Editing an antibody Fv against a Vibrio parahaemolyticus transcriptional regulator

The target was a helix-turn-helix transcriptional regulator from Vibrio parahaemolyticus.

Target sequence (residues cited without a prefix): MELSKPTKLLATGKVLELLGVSRSSLDKLGQDGKFPKPLRVVKNRNSWPDSEVRMMILVFSSDASDDVIKSKVKEIEEARKGLI

Starting Fv (heavy chain H:, light chain L:, each numbered sequentially): VH: EVQLQQSGAEIVRSGASVKLSCAASGFTITLYLMHWVKQRPEQGLEWIGWIFAGEDVTAYAPKFQGKATMTADTSSNTAYLQLSRLTSEDTAVYFCNGNGNLPSGGLKNYWGQGTTLTVSS VL: DVLMTQTPLSLPVSLGDQASISCRSSQSLLDSDGNNLLEWYLQKPGQSPKLLIYKASNRFSGVPDRFSGSGSGTDFTLKISRVEAEDLGVYYCFQKFSDNLTFGGGTKLEIK

Predicted complex (target, then binder):
């Protein structure tokens, strides 16, 4: 599945709200390679492109296995190299 | 309160097209898989497909490719099912379903009330 | 395509009895995490389907504990430990393992 173009960056608080998870759960997902690493466009502020967050919601809601989730995260992070 | 409100019963001529709607309230459809399910009179359930409006991604059962087109309007929070070149085999009740499964938010599964489509000759 | 076969087609019971419904898939539904991607639904007369069990054995929110799901791979069972009148209707299994999601043919639970 291909990412749509991002329209905005989401701060941590918004991402927690959309995913329905705690800060520590989001951190653990990232540590386990099951969520894309944040961007730091502004000092000490984590953000994520909105399209990446929506893609991860799709992947989670598709009952994807951990292997599929981690592979999608790697795809997303690699695609960022073309945007940054 | 979460609700999926489907459009009213339709009687449509054979050969025509119809567009059924499924309006969501209490959640945002761009964050859910929106499924469509067909049930012919006194028969079982058939999965048509799902749409994820947040990324404009769809999946269709092979039987419904070319027959069904799923779309969504994010501004009205409404999913649509279009059926083309209607035949008597399309006479059925059509259900929409919203499905979400987030890491710690738990599974969500919501059904519309169904729309009865009758295809006349 | 994954073929889902339910038995029996009709299951007459007395209220208070245990009921057992079988679902067999043509392919394993077990993913690499060890999850079986199978759901059970109940459709009561004149109503939309309602989710009972997901991932073969987990009860959905609000589902009474008299419902239990078991099985793995290709063979799955839904049990109702004490049938009540509100449990009557048609039960469907549903696989989410393949890209083409499919329902079983249904099992009608009805009073003797």
């Amino acid at each position: 599945m291909e990412l749509s173009k991002p329209t905005k960056l989401l701060a941590t608080g918004k991402v927690l709200e959309l995913l329905g998870v705690s800060r520590s759960s989001l951190d653990k997902l990232g540590q386990d390679g099951k969520f894309p690493k944040p961007l730091r466009v502004v000092k000490n502020r984590n953000s994520w492109p909105d399209s990446e967050v929506r893609m991860m919601i799709l992947v989670f809601s598709s009952d994807a296995s951990d292997d599929v989730i981690k592979s999608k995260v790697k795809e997303i992070e690699e695609a960022r190299k073309g945007l940054i | 309160e979460v609700q999926l409100q489907q459009s009213g019963a339709e009687i449509v001529r054979s050969g025509a097209s119809v567009k059924l709607s499924c309006a969501a309230s209490g959640f945002t459809i761009t964050l859910y898989l929106m499924h469509w399910v067909k049930q012919r009179p006194e028969q079982g359930l058939e999965w048509i497909g799902w749409i994820f409006a947040g990324e404009d991604v769809t999946a269709y059962a092979p039987k419904f490719q070319g027959k069904a087109t799923m779309t969504a309007d994010t501004s009205s929070n409404t999913a649509y099912l279009q059926l083309s070149r209607l035949t008597s085999e399309d006479t059925a009740v059509y259900f929409c379903n919203g499905n979400g499964n987030l890491p710690s938010g738990g599974l969500k599964n919501y059904w519309g009330q169904g729309t009865t489509l009758t295809v006349s000759s | 395509d994954v073929l889902m076969t339910q038995t029996p087609l009709s299951l007459p019971v007395s209220l208070g009895d245990q009921a057992s419904i079988s679902c067999r898939s043509s392919q394993s539904l077990l993913d690499s995490d060890g999850n079986n991607l199978l759901e059970w639904y109940l459709q009561k007369p004149g109503q939309s389907p309602k989710l009972l069990i997901y991932k073969a054995s987990n009860r959905f929110s609000g589902v009474p504990d008299r419902f239990s799901g078991s099985g793995s791979g290709t063979d799955f069972t839904l049990k109702i430990s004490r049938v009540e009148a509100e449990d009557l209707g048609v039960y469907y299994c549903f696989q989410k393992f393949s890209d083409n999601l499919t329902f079983g043919g249904g099992t009608k639970l009805e009073i003797k």

All structures and binding outcomes described here were computed by a model, and none was measured.

1. H:Leu33→Val, in CDR-H1, was predicted to be very harmful. The leucine had rested against Ser61 in a target helix, and the shorter valine may have been unable to reach it. The variant could not be placed reliably on the target, so its contacts were unknown.

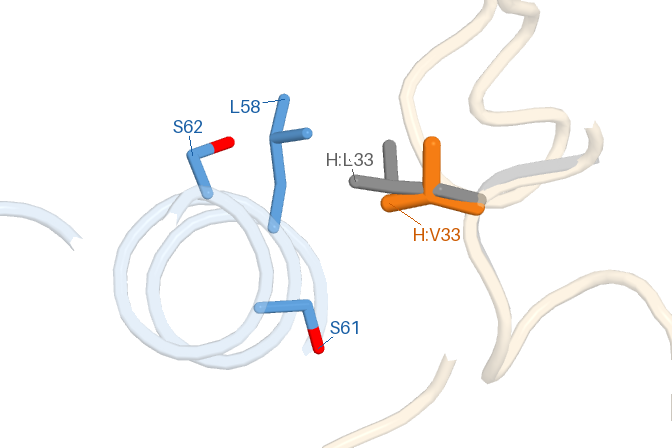
H:Leu33→Val laid onto the parent pose near target Leu58, Ser61 and Ser62, with the old side chain gray, the new one orange and target residues blue. These views use one predicted model apiece and draw its polar contacts as dashes; the description keeps to bonds found in a majority of the models.

2. H:Asn101→Tyr, in CDR-H3, was predicted to be severely damaging. The asparagine had hydrogen-bonded to Asp63 and, through its backbone, to Ser61. No dependable complex emerged with tyrosine, whose ring was perhaps a poor substitute for a compact amide.

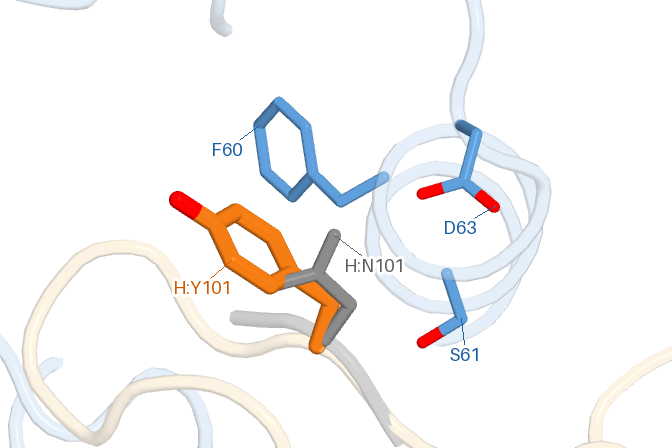
H:Asn101→Tyr superimposed on the parent pose, beside target Phe60, Ser61 and Asp63.

3. The CDR-H2 edit H:Val57→Pro was predicted to be harmful. Valine had made nonpolar contact with Met1 and Leu58. Proline restricts the backbone and might have distorted the loop, although the variant's placement was too uncertain to tell.

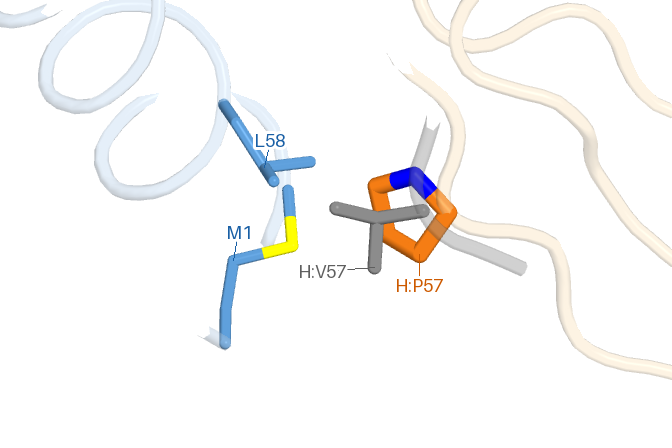
H:Val57→Pro with target Met1 and Leu58.

4. In CDR-L1, L:Asp31→Gly was predicted to be damaging. The aspartate had only grazed Asp63 and Ser65, and the variant gave no trustworthy pose, so contacts explained little. Glycine may have made the loop too flexible.

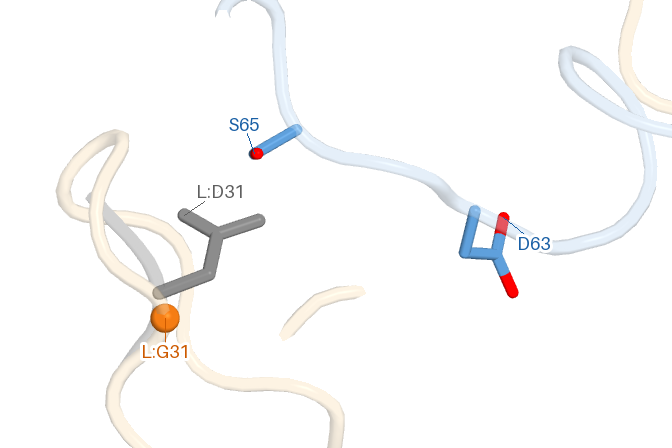
L:Asp31→Gly near target Asp63 and Ser65.

5. H:Gly100→Thr, in CDR-H3, was predicted to be helpful. Where glycine had hardly reached Ser61, threonine formed a hydrogen bond to it, and H:Leu33 gained contact with Leu58. A small polar side chain plausibly filled unused space beside the helix. This variant became the parent sequence.

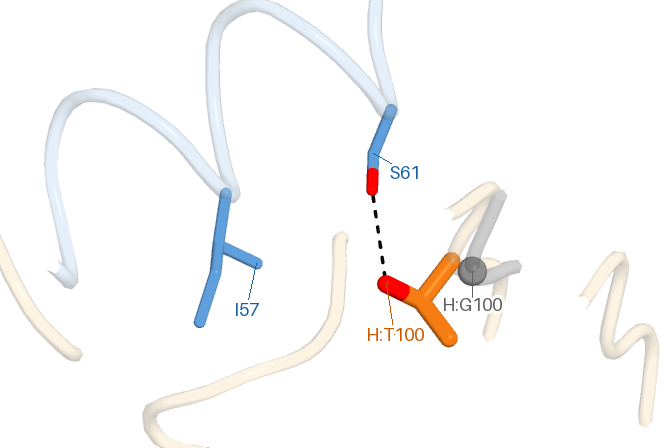
H:Gly100→Thr beside target Ile57 and Ser61.

6. H:Thr28→Asp, in CDR-H1, was predicted to be advantageous and was carried forward. Neither residue touched the target consistently, so any benefit was presumably indirect. H:Asn101 gained a backbone-to-backbone hydrogen bond with Ser61, while H:Glu55 lost its bond to the Ser4 backbone, H:Val57 left Met1 and L:Leu37 left Asp63. These mixed changes offered no clear explanation.

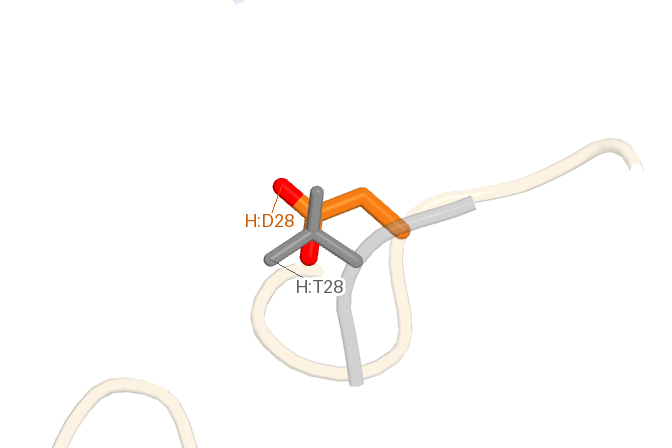
H:Thr28→Asp, with no target residue near enough to draw.

7. H:Leu33→Gln was predicted to be harmful relative to the new parent sequence. Glutamine kept the contact with Leu58 but traded packing against Ser61 for a hydrogen bond to Ser62. Taken with the valine variant, this suggested that the site favored both leucine's reach and its nonpolar character.

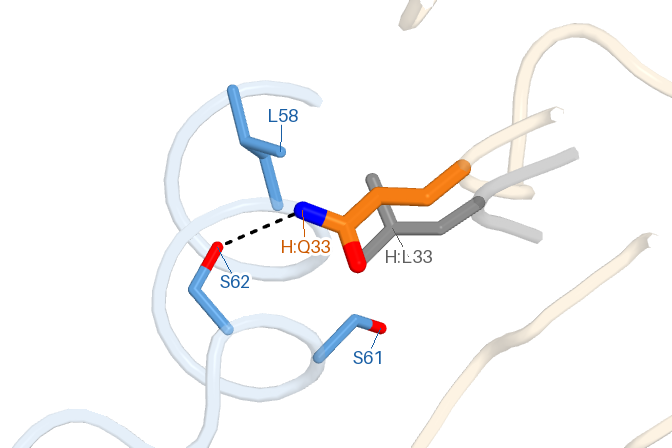
H:Leu33→Gln with target Leu58, Ser61 and Ser62.

8. The CDR-L2 edit L:Lys55→Ala was predicted to be damaging. Lysine had brushed Asp63, whereas alanine made no lasting contact, and the bond between the H:Asn101 and Ser61 backbones disappeared. A positive charge near the acidic Asp63 may have mattered even without close contact.

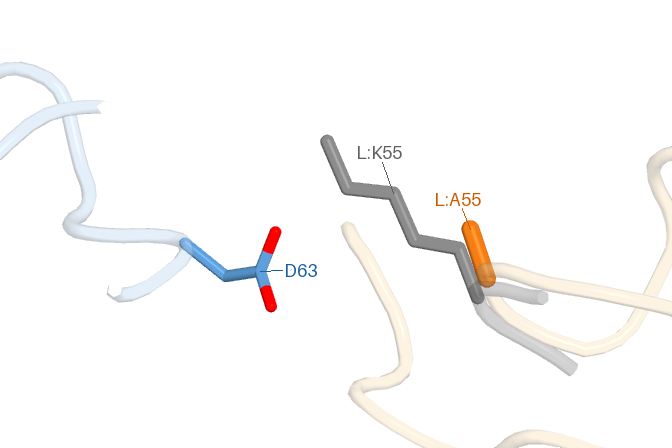
L:Lys55→Ala near target Asp63.

9. L:Lys96→Tyr, in CDR-L3, was predicted to be highly damaging. Lysine had formed a salt bridge with Asp63 in a target loop. Tyrosine still touched and hydrogen-bonded to that residue, but a neutral hydroxyl apparently could not replace the pairing of opposite charges.

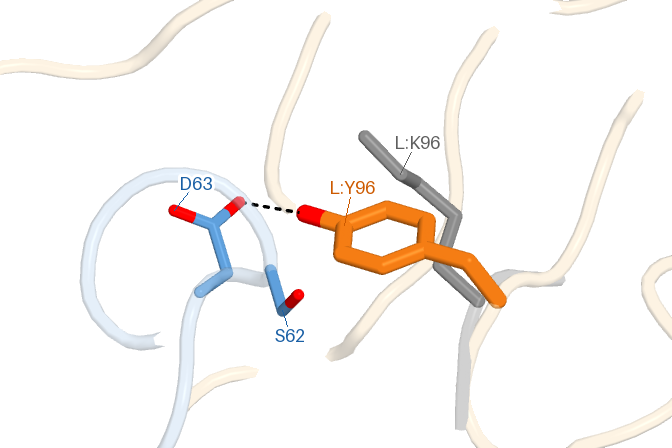
L:Lys96→Tyr beside target Ser62 and Asp63.

10. In CDR-H3, H:Pro103→Tyr was predicted to be very harmful. Proline had nestled against the hydrophobic Leu29 and Phe60, while tyrosine lay against Val21 instead. H:Asn101 also lost its backbone-to-backbone bond with Ser61, suggesting that the edit disturbed the fit of the wider loop.

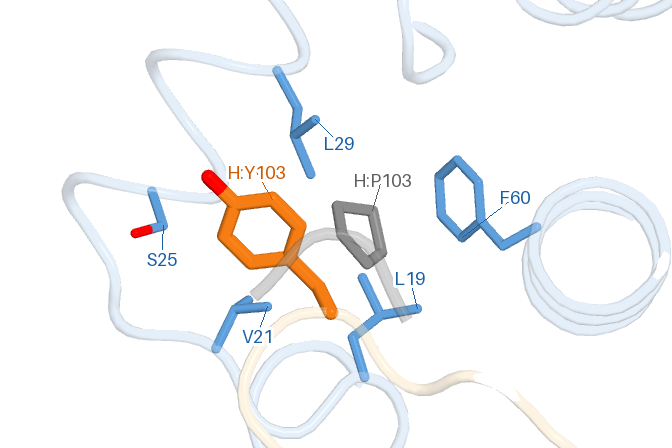
H:Pro103→Tyr among target Leu19, Val21, Ser25, Leu29 and Phe60.

11. L:Asp33→Pro, in CDR-L1, was predicted to be strongly damaging. Aspartate had touched Ser65 and Asp66 and hydrogen-bonded to the Asp66 backbone. Proline kept only the Ser65 contact, and neighboring L:Ser32 lost its hydrogen bond to Ser65. These losses probably outweighed any relief from removing a negative charge near Asp66.

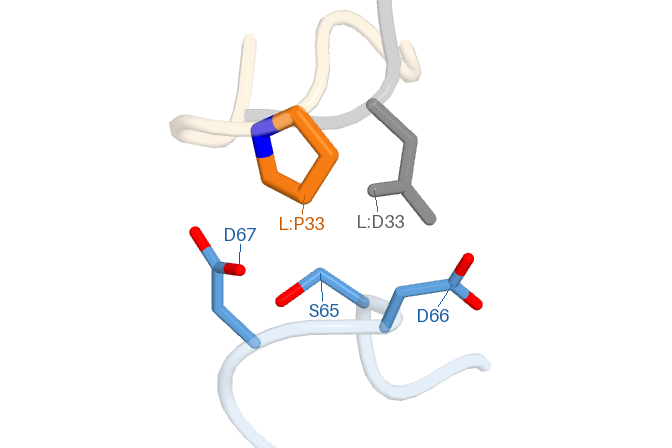
L:Asp33→Pro with target Ser65, Asp66 and Asp67.

12. H:Gly54→Tyr, in CDR-H2, was predicted to be harmful. Glycine had only skimmed Arg54, whereas tyrosine lay against Asp50, Ser51 and Arg54 and hydrogen-bonded to Asp50. However, H:Glu55 lost its packing against Ser51, Arg54 and Met55. The ring seemed to win its contacts at its neighbor's expense.

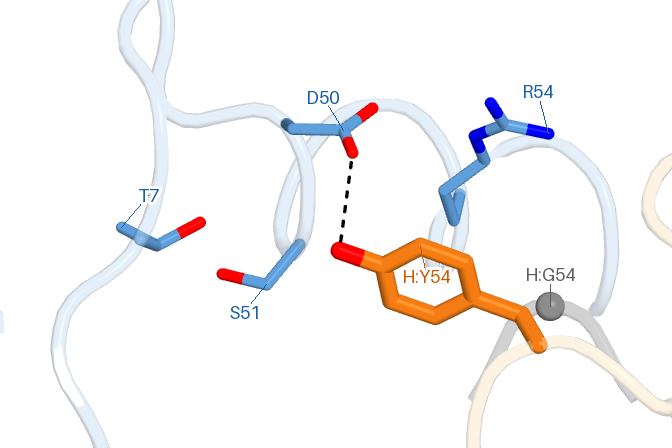
H:Gly54→Tyr near target Asp50, Ser51 and Arg54.

13. The CDR-H1 edit H:Leu31→Ala was predicted to be severely harmful. Leucine had lightly touched Leu18, Arg54 and Ile57, and alanine settled against Ile57 alone. H:Thr30 gained a backbone hydrogen bond to Arg54, but H:Leu33 left Leu58 and the H:Asn101 and Ser61 backbones lost their mutual bond. Leucine's bulk may have supported the surrounding loops.

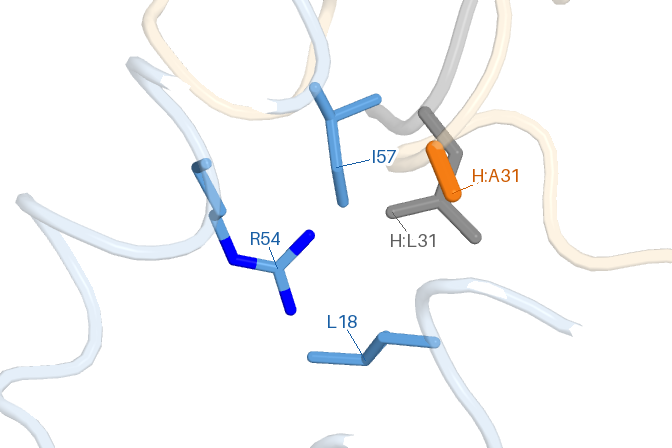
H:Leu31→Ala with target Leu18, Arg54 and Ile57.

14. H:Phe52→Ser, in CDR-H2, was predicted to be very damaging. The ring had covered Arg54, Ile57 and Leu58 on one helix face. With serine the binder shifted, leaving this position in faint contact with Val41 and Val42, while H:Val57 lost Leu58 and H:Asn101 lost its bond to Asp63. Phenylalanine appeared to anchor the pose.

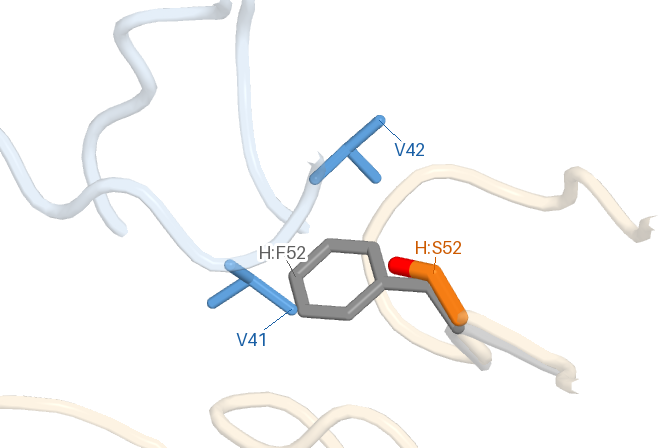
H:Phe52→Ser near target Val41 and Val42, with the old binder laid onto the new pose.

15. H:Pro103→Val was predicted to be highly harmful. Valine retained Phe60 and reached Val21 but gave up Leu29. Nearby, H:Leu102 came away from Ile57 and H:Asn101 lost its backbone-to-backbone bond with Ser61. Since both a large and a small replacement fared poorly, proline's hold on the loop shape was probably important.

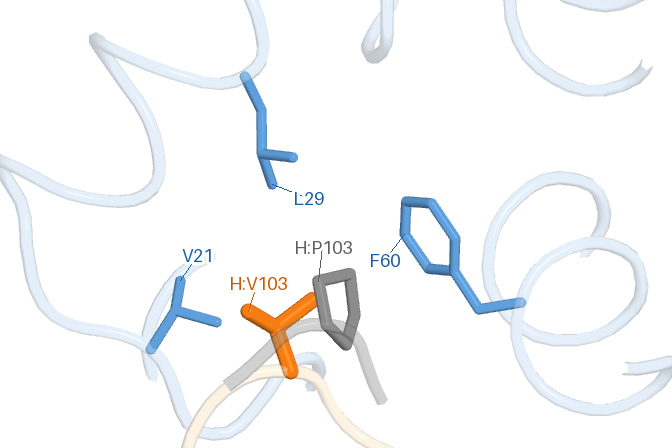
H:Pro103→Val beside target Val21, Leu29 and Phe60.

16. H:Asn101→Tyr, now made in a parent sequence carrying H:Asp28 and H:Thr100, was again predicted to be severely damaging. Tyrosine kept a hydrogen bond from its backbone to Ser61 but lost the bonds to Asp63 and to the Ser61 backbone. The small amide likely provided a geometry that the ring could not.

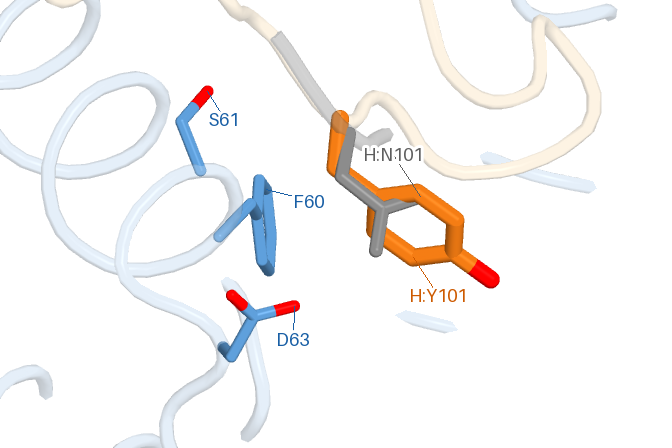
H:Asn101→Tyr with target Phe60, Ser61 and Asp63.

17. H:Phe52→Leu was predicted to be very harmful. No reliable pose showed whether leucine could take over the ring's contacts with Arg54, Ile57 and Leu58. Alongside the serine variant, this implied that hydrophobicity alone was insufficient and that a broad, flat ring suited the helix face.

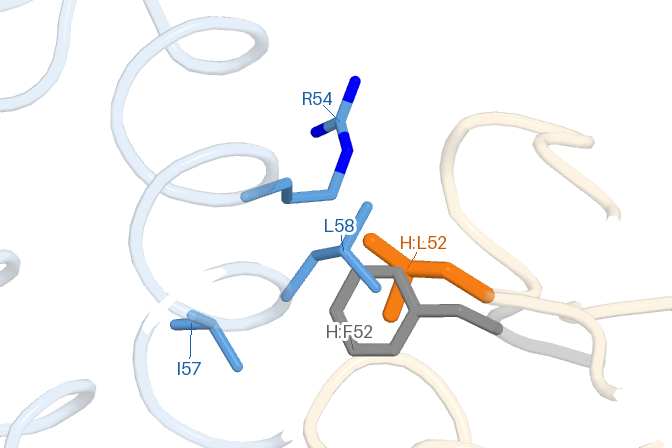
H:Phe52→Leu near target Arg54, Ile57 and Leu58.

18. In CDR-H3, H:Thr100→Arg was predicted to be helpful and was kept. Arginine exchanged threonine's bond to Ser61 for hydrogen bonds to the backbones of Leu18 and Leu19. H:Asn101 gained packing against Phe60 and Ser61 and a bond to the Phe60 backbone, while losing its bond to the Ser61 backbone. H:Leu33 also left Leu58, and H:Leu102 left Leu19. Arginine's long reach and ability to donate bonds to backbone carbonyls plausibly outweighed these losses.

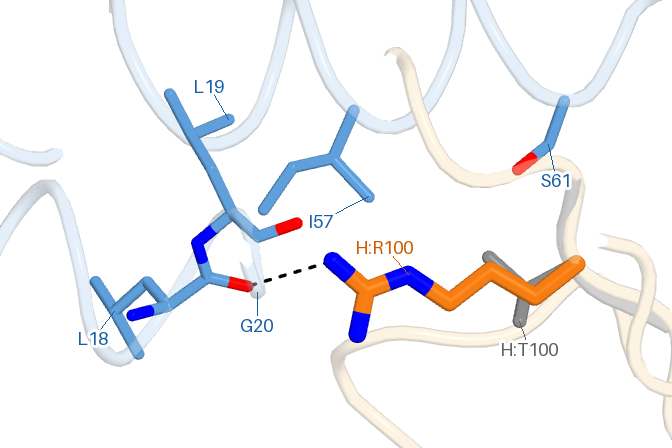
H:Thr100→Arg among target Leu18, Leu19, Gly20, Ile57 and Ser61.

The best design overall carried H:Thr28→Asp + H:Gly100→Arg, the latter reached by way of threonine. Together these edits were predicted to be highly advantageous over the start, and the interface was modelled with confidence.

Final sequence: VH: EVQLQQSGAEIVRSGASVKLSCAASGFDITLYLMHWVKQRPEQGLEWIGWIFAGEDVTAYAPKFQGKATMTADTSSNTAYLQLSRLTSEDTAVYFCNGNRNLPSGGLKNYWGQGTTLTVSS VL: DVLMTQTPLSLPVSLGDQASISCRSSQSLLDSDGNNLLEWYLQKPGQSPKLLIYKASNRFSGVPDRFSGSGSGTDFTLKISRVEAEDLGVYYCFQKFSDNLTFGGGTKLEIK

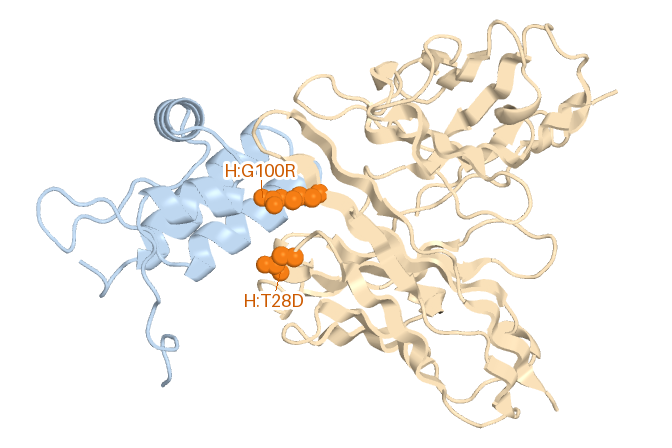
The final complex, with the target pale blue, the binder pale orange and the side chains that differ from the start as orange spheres.

The predictions favored a binder that covered the target helix around Arg54, Ile57, Leu58 and Ser61 with largely nonpolar side chains. The aromatic H:Phe52 was central, accompanied by H:Trp50, H:Val57 and H:Leu33, with H:Leu31 against nearby Leu18. A small residue at H:Gly54 appeared to leave room for H:Glu55. In CDR-H3, they favored a hydrogen-bonding side chain at H:100 (arginine over threonine, and threonine over glycine), a compact amide at H:Asn101, and the rigid H:Pro103 against Val21, Leu29 and Phe60. H:Asp28 was preferred without an evident contact to explain it.

On the light chain, the predictions favored positive charge near Asp63, from L:Lys96 above all and probably also L:Lys55, along with hydrogen bonds from L:Ser32 and L:Asp33 to Ser65 and Asp66. They argued against shrinking the nonpolar anchors, introducing proline or glycine at the loop positions tested, and replacing compact or charged interface residues with tyrosine, even where it added contacts.